The target is translation initiation factor IF-1 from the Parcubacteria group.

Target sequence: MKPPFVPPYARQAQGPNKPGELSGVVTETLPNTMFRVDVGDKVILTYLSGKMRVHKIKVMIGDRVVLELDQYGERGRIVRRM

Starting minibinder sequence: PKEKERMVRELFEQAERFVRENPQYRDIRDALVAAGLRAKTYKEARRRIIDIMKRMAREKGLSEDKAWEGADLLLAAMELIFDMKEEEAAANQ

Structure prediction before any mutation:
Amino acid sequence: MKPPFVPPYARQAQGPNKPGELSGVVTETLPNTMFRVDVGDKVILTYLSGKMRVHKIKVMIGDRVVLELDQYGERGRIVRRM
Amino acid sequence: PKEKERMVRELFEQAERFVRENPQYRDIRDALVAAGLRAKTYKEARRRIIDIMKRMAREKGLSEDKAWEGADLLLAAMELIFDMKEEEAAANQ
Repeated sequence: MKPPFVPPYARQAQGPNKPGELSGVVTETLPNTMFRVDVGDKVILTYLSGKMRVHKIKVMIGDRVVLELDQYGERGRIVRRM
Repeated sequence: PKEKERMVRELFEQAERFVRENPQYRDIRDALVAAGLRAKTYKEARRRIIDIMKRMAREKGLSEDKAWEGADLLLAAMELIFDMKEEEAAANQ
């Protein structure tokens, strides 16, 4: 019964997503810090945001993440781990 | 802040390595860097980078999926560059 540590930039993971954000579950890790994320109706290829890279946030299969889609809705930038 | 600068340098080095291994993408990488650095915000940089990457890959008959491997690195770098610019502006007020 221990609450997990949540870094300040991830603190809002429990709040609603902003417009243009999706949440999903990481289904596959890929080279070069890329991930496949299942958002319910599709699987999106994603990459880690620069801030997550700086803070060395580890993303693993099964993690729920929030991502920001590009203007074409085809690729995502992971902005936080839930 | 020094961690962000180091990460930006590492991302550009990874982008250069990508181009050494995939020389057909060098013109694309150079165009993306120029577009990102001319932008005034990260959002503008991202929009320009993605548009130019898709257009040039199509024009050159190159794989867009492969182009994304290089573009991801530059997008992450531009995010950090604009973060540092905003931090510097706030510190100088």

Every structure and binding effect described here is a computational prediction, not a measurement.

## Variant 1: p.Tyr42Phe

For the p.Tyr42Phe variant, the predicted strength of binding grows sharply. The starting binder cannot be placed reliably on the target, whereas the variant docks with Phe42, in helix 3, against target Arg77. Removing the hydroxyl may make the ring easier to bury. This variant becomes the reference, the design on which new variants are built and against which they are judged.

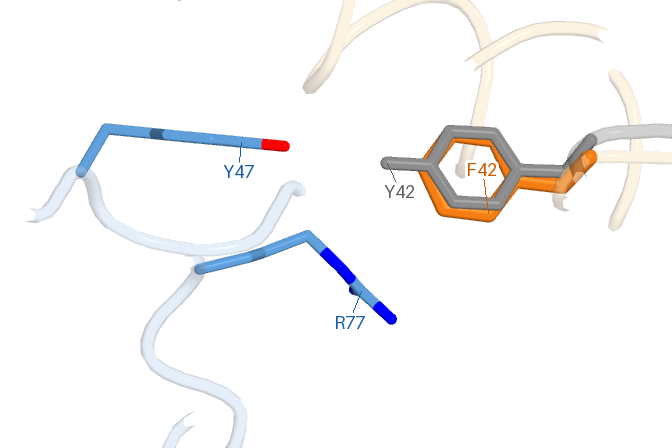
Binder p.Tyr42Phe near target Tyr47 and Arg77, with the old side chain gray, the new one orange and target residues blue. These views use one predicted model apiece and draw its polar contacts as dashes; the text follows the consensus of the predictions, so the two can differ.

## Variant 2: p.Trp68Glu

Introducing p.Trp68Glu into the binder greatly lowers its predicted affinity. Trp68, in helix 4, rests against target Arg75, and with glutamate no dependable complex forms. Although glutamate could pair with arginine, a broad ring surface seems to matter more here than charge. The reference stands.

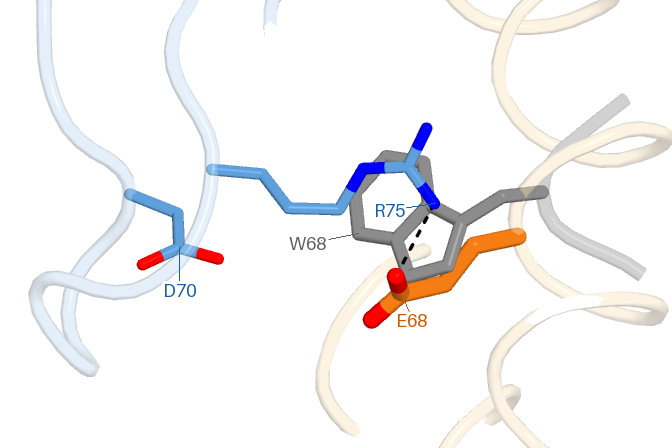
Binder p.Trp68Glu near target Asp70 and Arg75.

## Variant 3: p.Phe42Leu

After p.Phe42Leu, computed affinity is much reduced. The ring that meets target Arg77 is gone, and the binder's placement becomes uncertain. Leucine is also hydrophobic, so at this stage the binder may depend on a flat face against the arginine. Phe42 stays.

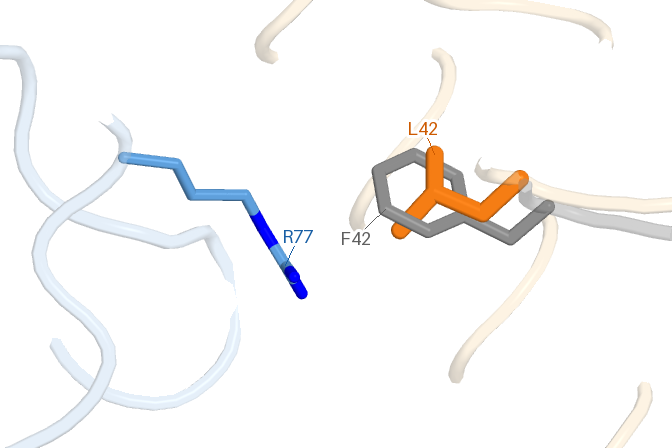
Binder p.Phe42Leu beside target Arg77.

## Variant 4: p.Glu79Val

The binder receives p.Glu79Val, and the predicted outcome is a steep decline in binding. Glu79, in helix 4, lies against target Ser49 and Gly50, hydrogen-bonds to the backbone of Gly50 and Lys51, and forms a salt bridge with Arg77. A valine side chain can make none of these polar bonds, probably explaining why the variant finds no settled position. Glu79 is retained.

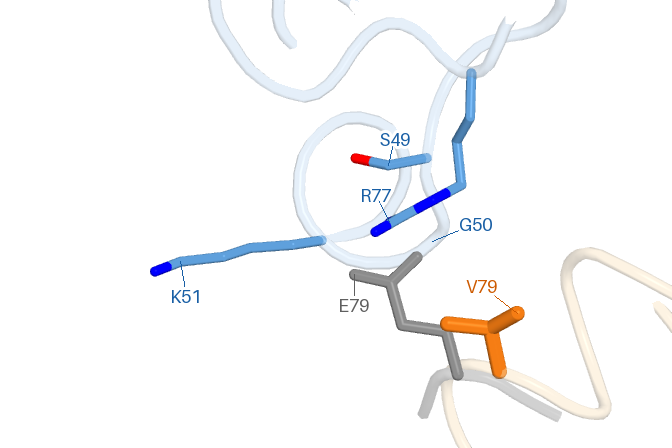
Binder p.Glu79Val, laid onto the reference pose, with target Ser49, Gly50, Lys51 and Arg77.

## Variant 5: p.Trp68Phe/p.Leu75Ile

As far as modelled binding goes, p.Trp68Phe/p.Leu75Ile is highly beneficial. Phe68 keeps the tryptophan's contact with target Arg75 and also reaches Met34, Leu45 and Tyr47. Binder Ile75, also in helix 4, touches target Tyr47 as leucine did. Elsewhere, binder Arg46 trades target Asp70 for a salt bridge with Glu68, and binder Ile50 meets Asp70.

The smaller ring may fit the hydrophobic patch better, but neither substitution is tested alone. Both enter the reference.

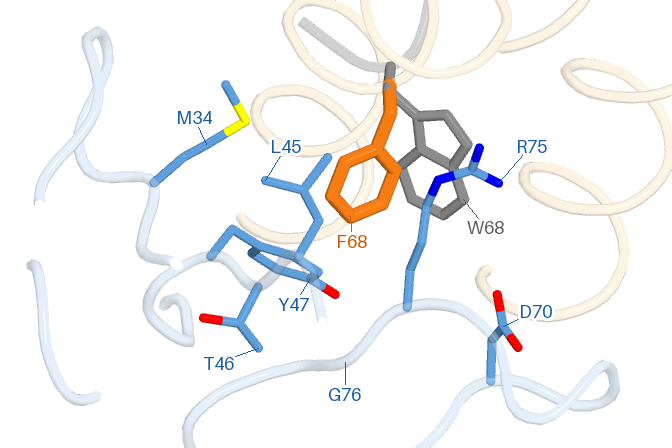
Binder p.Trp68Phe among target Met34, Leu45, Tyr47 and Arg75.

## Variant 6: p.Glu64Lys

In the p.Glu64Lys variant, predicted recognition of the target is far poorer than in the reference. Glu64, in helix 4, pairs with target Arg75 while lying near the like-charged Glu74. Lysine pairs with Glu74 instead. Binder Asp72 picks up target Arg75, but binder Asp65 loses it, and binder Phe68 leaves target Met34. The charge reversal appears to unsettle its neighbours and is not kept.

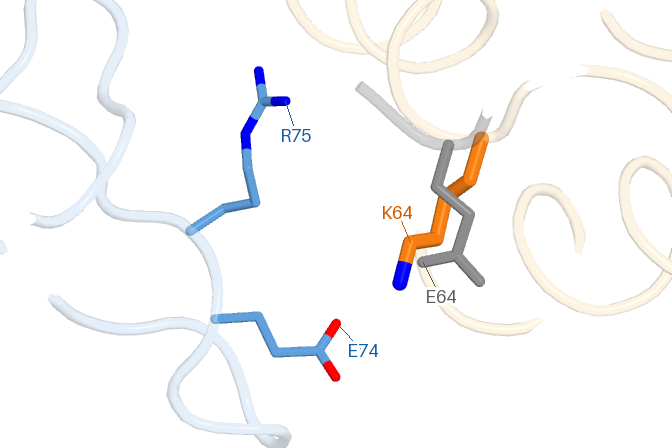
Binder p.Glu64Lys near target Glu74 and Arg75.

## Variant 7: p.Glu69Asp

For the p.Glu69Asp variant, computed binding strength shrinks markedly. Glu69, in helix 4, leans on target Met34, while aspartate only grazes Met34 and Arg75. Binder Phe68 also loses Met34, and binder Glu64 loses its bridge to Arg75. Since the charge is the same, reach is the likely difference. Glu69 remains.

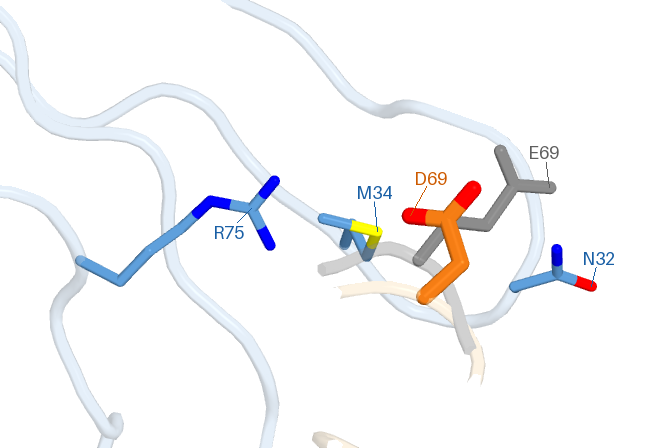
Binder p.Glu69Asp with target Asn32, Met34 and Arg75.

## Variant 8: p.Met7Leu/p.Glu64Tyr

Introducing p.Met7Leu/p.Glu64Tyr lowers expected affinity severely. In the reference, Met7 of helix 1 contacts target Arg53 and Val54, and binder Glu64 pairs with target Arg75. The variant has no reliable docking arrangement. Losing the acid, replacing flexible methionine with branched leucine, or both could be responsible. Neither substitution is carried forward.

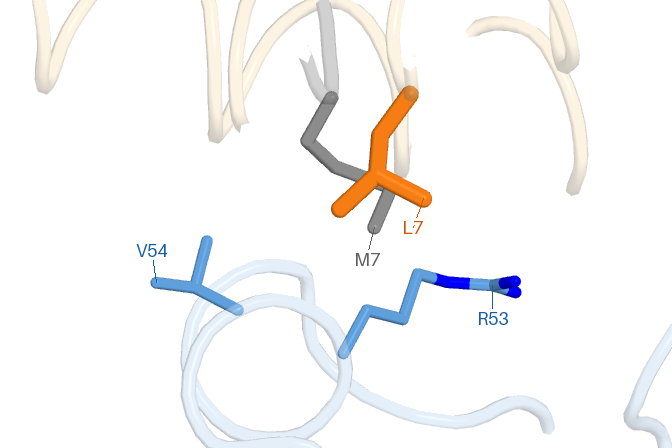
Binder p.Met7Leu beside target Arg53 and Val54.

## Variant 9: p.Glu79Asp

Predicted affinity after p.Glu79Asp is greatly reduced. Aspartate preserves the bonds to the target backbone and Arg77, and even adds a salt bridge to Lys51, but no longer touches Ser49. Despite some new contacts elsewhere, binder Arg46, Phe68 and Glu69 lose target Glu68, Leu45 and Met34, respectively. The shorter acid may hold its partners only by shifting the binder, and the reference keeps Glu79.

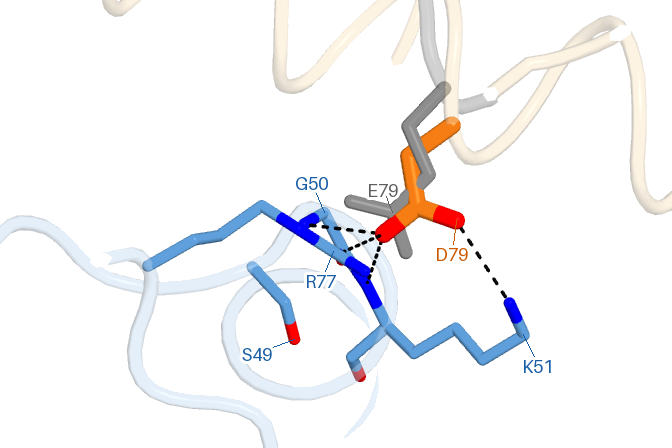
Binder p.Glu79Asp with target Ser49, Gly50, Lys51 and Arg77.

## Variant 10: p.Asp72Ser

The substitution p.Asp72Ser is made, and the computed outcome is an improvement in binding. Both side chains at this helix 4 position sit against target Tyr47. Binder Phe68 gains contact with target Thr46, while binder Arg46 gives up a hydrogen bond to the backbone of target Leu69. A small neutral residue is plausibly cheaper to bury beside a ring than a carboxylate. Ser72 joins the reference.

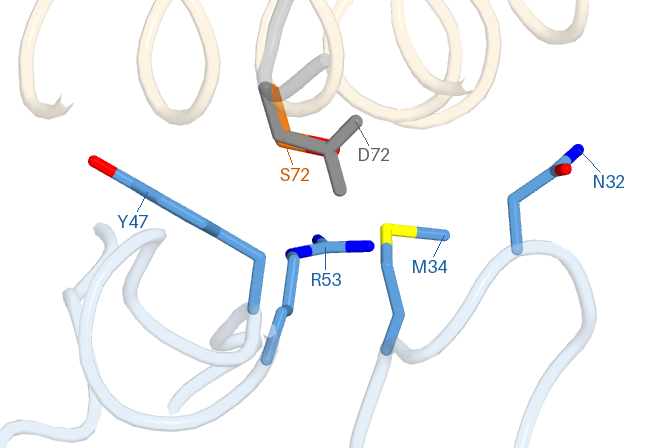
Binder p.Asp72Ser with target Asn32, Met34, Tyr47 and Arg53.

## Variant 11: p.Phe42Asp

As far as predicted binding goes, p.Phe42Asp is roughly neutral. Asp42 makes no lasting target contact, but binder Arg46 leaves target Glu68 and takes over the ring's contact with Arg77. Given the earlier cost of leucine, this suggests that the improved interface depends less on Phe42: a position's importance can vary with the surrounding sequence. The reference is unchanged.

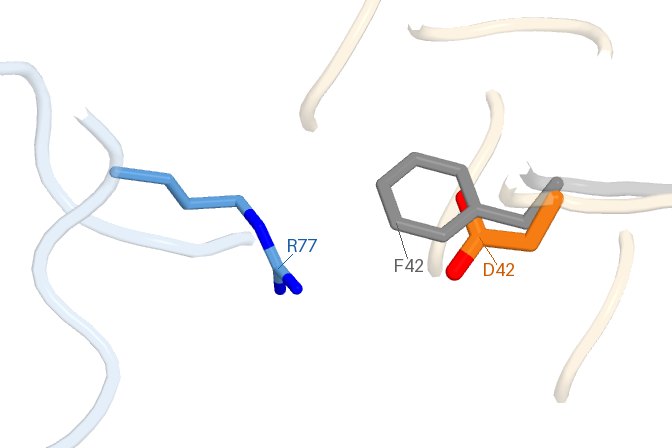
Binder p.Phe42Asp beside target Arg77.

## Variant 12: p.Ala76Leu

In the p.Ala76Leu variant, modelled recognition is poorer than in the reference. Ala76, in helix 4, touches target Arg53, and leucine additionally reaches Tyr47 and Ser49. However, binder Leu11 loses target Arg53, and binder Asp51 loses target Gln71 and Tyr72. The added bulk may wedge other parts of the interface apart. Ala76 stays.

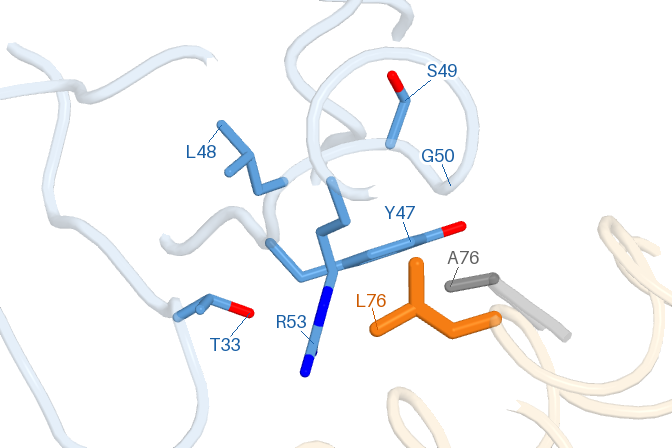
Binder p.Ala76Leu near target Tyr47, Ser49 and Arg53.

## Variant 13: p.Arg46Glu/p.Ser72Ala

For the p.Arg46Glu/p.Ser72Ala variant, predicted binding strength persists at about the same level. Arg46, in helix 3, pairs with target Glu68 but lies near the positive Arg77. Glu46 pairs with Arg77 instead, while binder Lys43 inherits both the bridge and the repulsion. Binder Ala72 meets target Tyr47 as serine does. The exchanges seem to balance, and neither substitution is adopted.

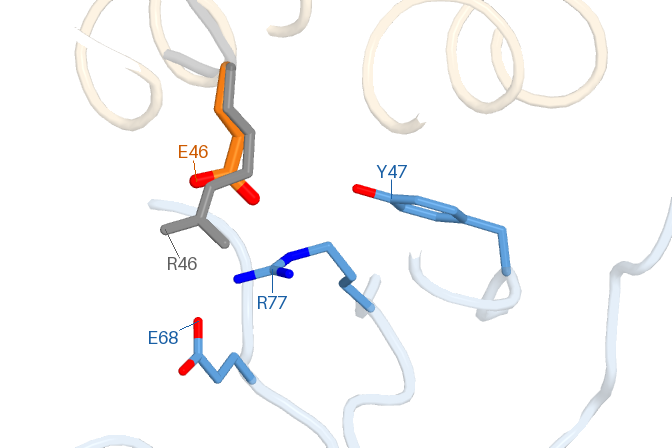
Binder p.Arg46Glu with target Tyr47, Glu68 and Arg77.

## Variant 14: p.Arg46Asp

Introducing p.Arg46Asp keeps computed affinity about where it is. Aspartate has no stable target partner, so the attraction to target Glu68 and the repulsion from Arg77 disappear together. These may roughly cancel, leaving arginine with little net contribution. The reference retains Arg46.

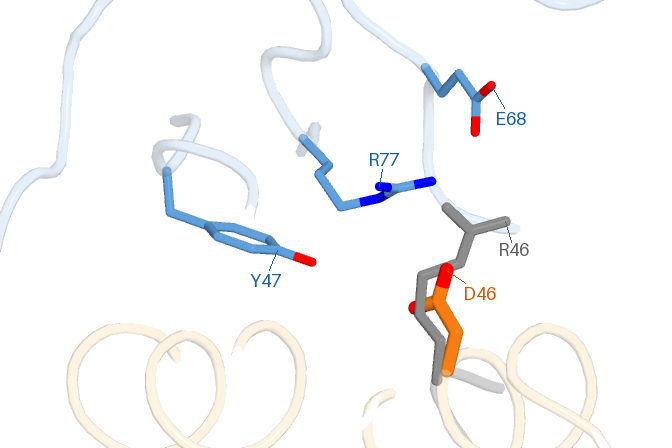
Binder p.Arg46Asp with target Tyr47, Glu68 and Arg77.

## Variant 15: p.Lys43Arg/p.Arg46Ser

Expected affinity after p.Lys43Arg/p.Arg46Ser is essentially unchanged. Binder Lys43 has no consistent target contact, but Arg43 pairs with target Glu68 near Arg77, while binder Ser46 drops out of the interface. In effect, the arginine's role moves by one helical turn. The reference stands.

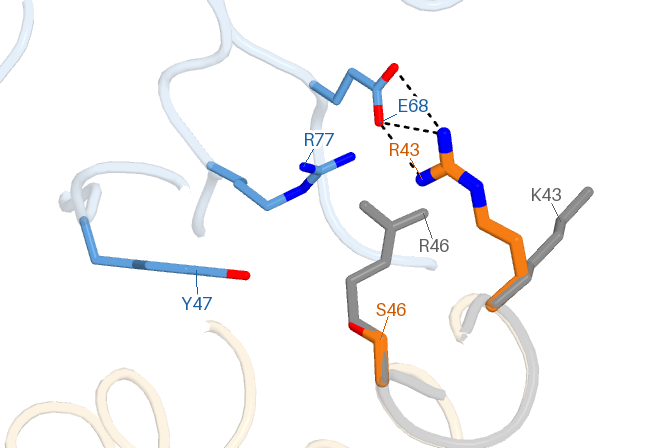
Binder p.Lys43Arg/p.Arg46Ser with target Tyr47, Glu68 and Arg77.

## Variant 16: p.Ile50Gln/p.Glu69Trp

The binder receives p.Ile50Gln/p.Glu69Trp, and the predicted outcome is a large decline in binding. Ile50, in helix 3, lies along target Asp70, Gln71 and Tyr72. Glutamine keeps Asp70 and hydrogen-bonds to Gln71 but loses Tyr72, and binder Arg47 and Asp51 also shed contacts with this loop. Binder Trp69 still touches target Asn32 and Met34, with a hydrogen bond to the Asn32 backbone. The losses cluster around binder position 50, although either substitution could cause them. Neither is kept.

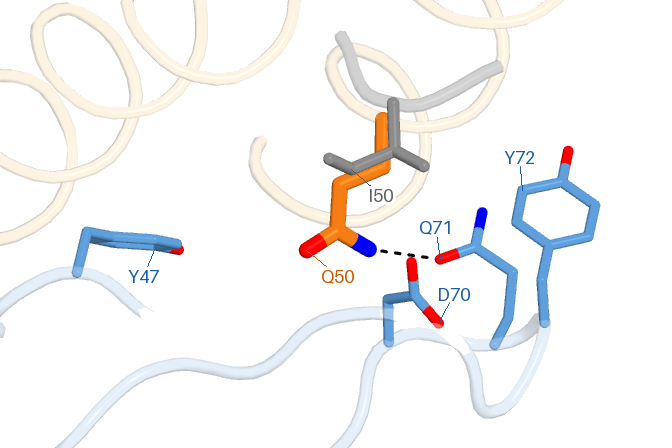
Binder p.Ile50Gln near target Tyr47, Asp70, Gln71 and Tyr72.

## What the predictions favor

The best design is variant 10, which carries p.Tyr42Phe/p.Trp68Phe/p.Asp72Ser/p.Leu75Ile. It is predicted to bind far better than the start, through a confidently modelled interface.

Final sequence: PKEKERMVRELFEQAERFVRENPQYRDIRDALVAAGLRAKTFKEARRRIIDIMKRMAREKGLSEDKAFEGASLLIAAMELIFDMKEEEAAANQ

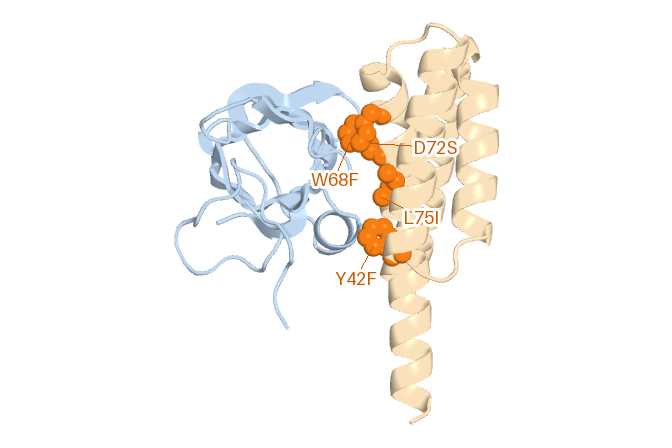
The final complex, with the target pale blue, the binder pale orange and side chains that differ from the start as orange spheres.

Binder helix 4 carries much of the interface. The predictions favor Phe68, tested together with Ile75, over the target surface formed by Met34, Leu45 and Tyr47. They also favor a small neutral residue at binder position 72 and alanine at 76. Glutamate is preferred at binder position 79, facing Arg77 and the Gly50 and Lys51 backbone of the target, at 69, facing target Asn32 and Met34, and at 64, facing target Arg75.

In binder helix 3, Ile50 and Asp51 hold the target loop from Asp70 to Tyr72. Phe42 helps the early design dock but matters less later, and positions 43 and 46 tolerate the changes tried. Helix 1 supplies hydrophobic contact through Met7 and Leu11 around target Arg53 and Val54, though neither is tested alone.

The changes to avoid in the binder are shortening Glu69 or Glu79, removing the acid at 64 or 79, placing an acid at 68 or 72, and adding bulk at 76. A new local contact can come with losses elsewhere, so the predictions favor side chains that let the whole interface fit at once.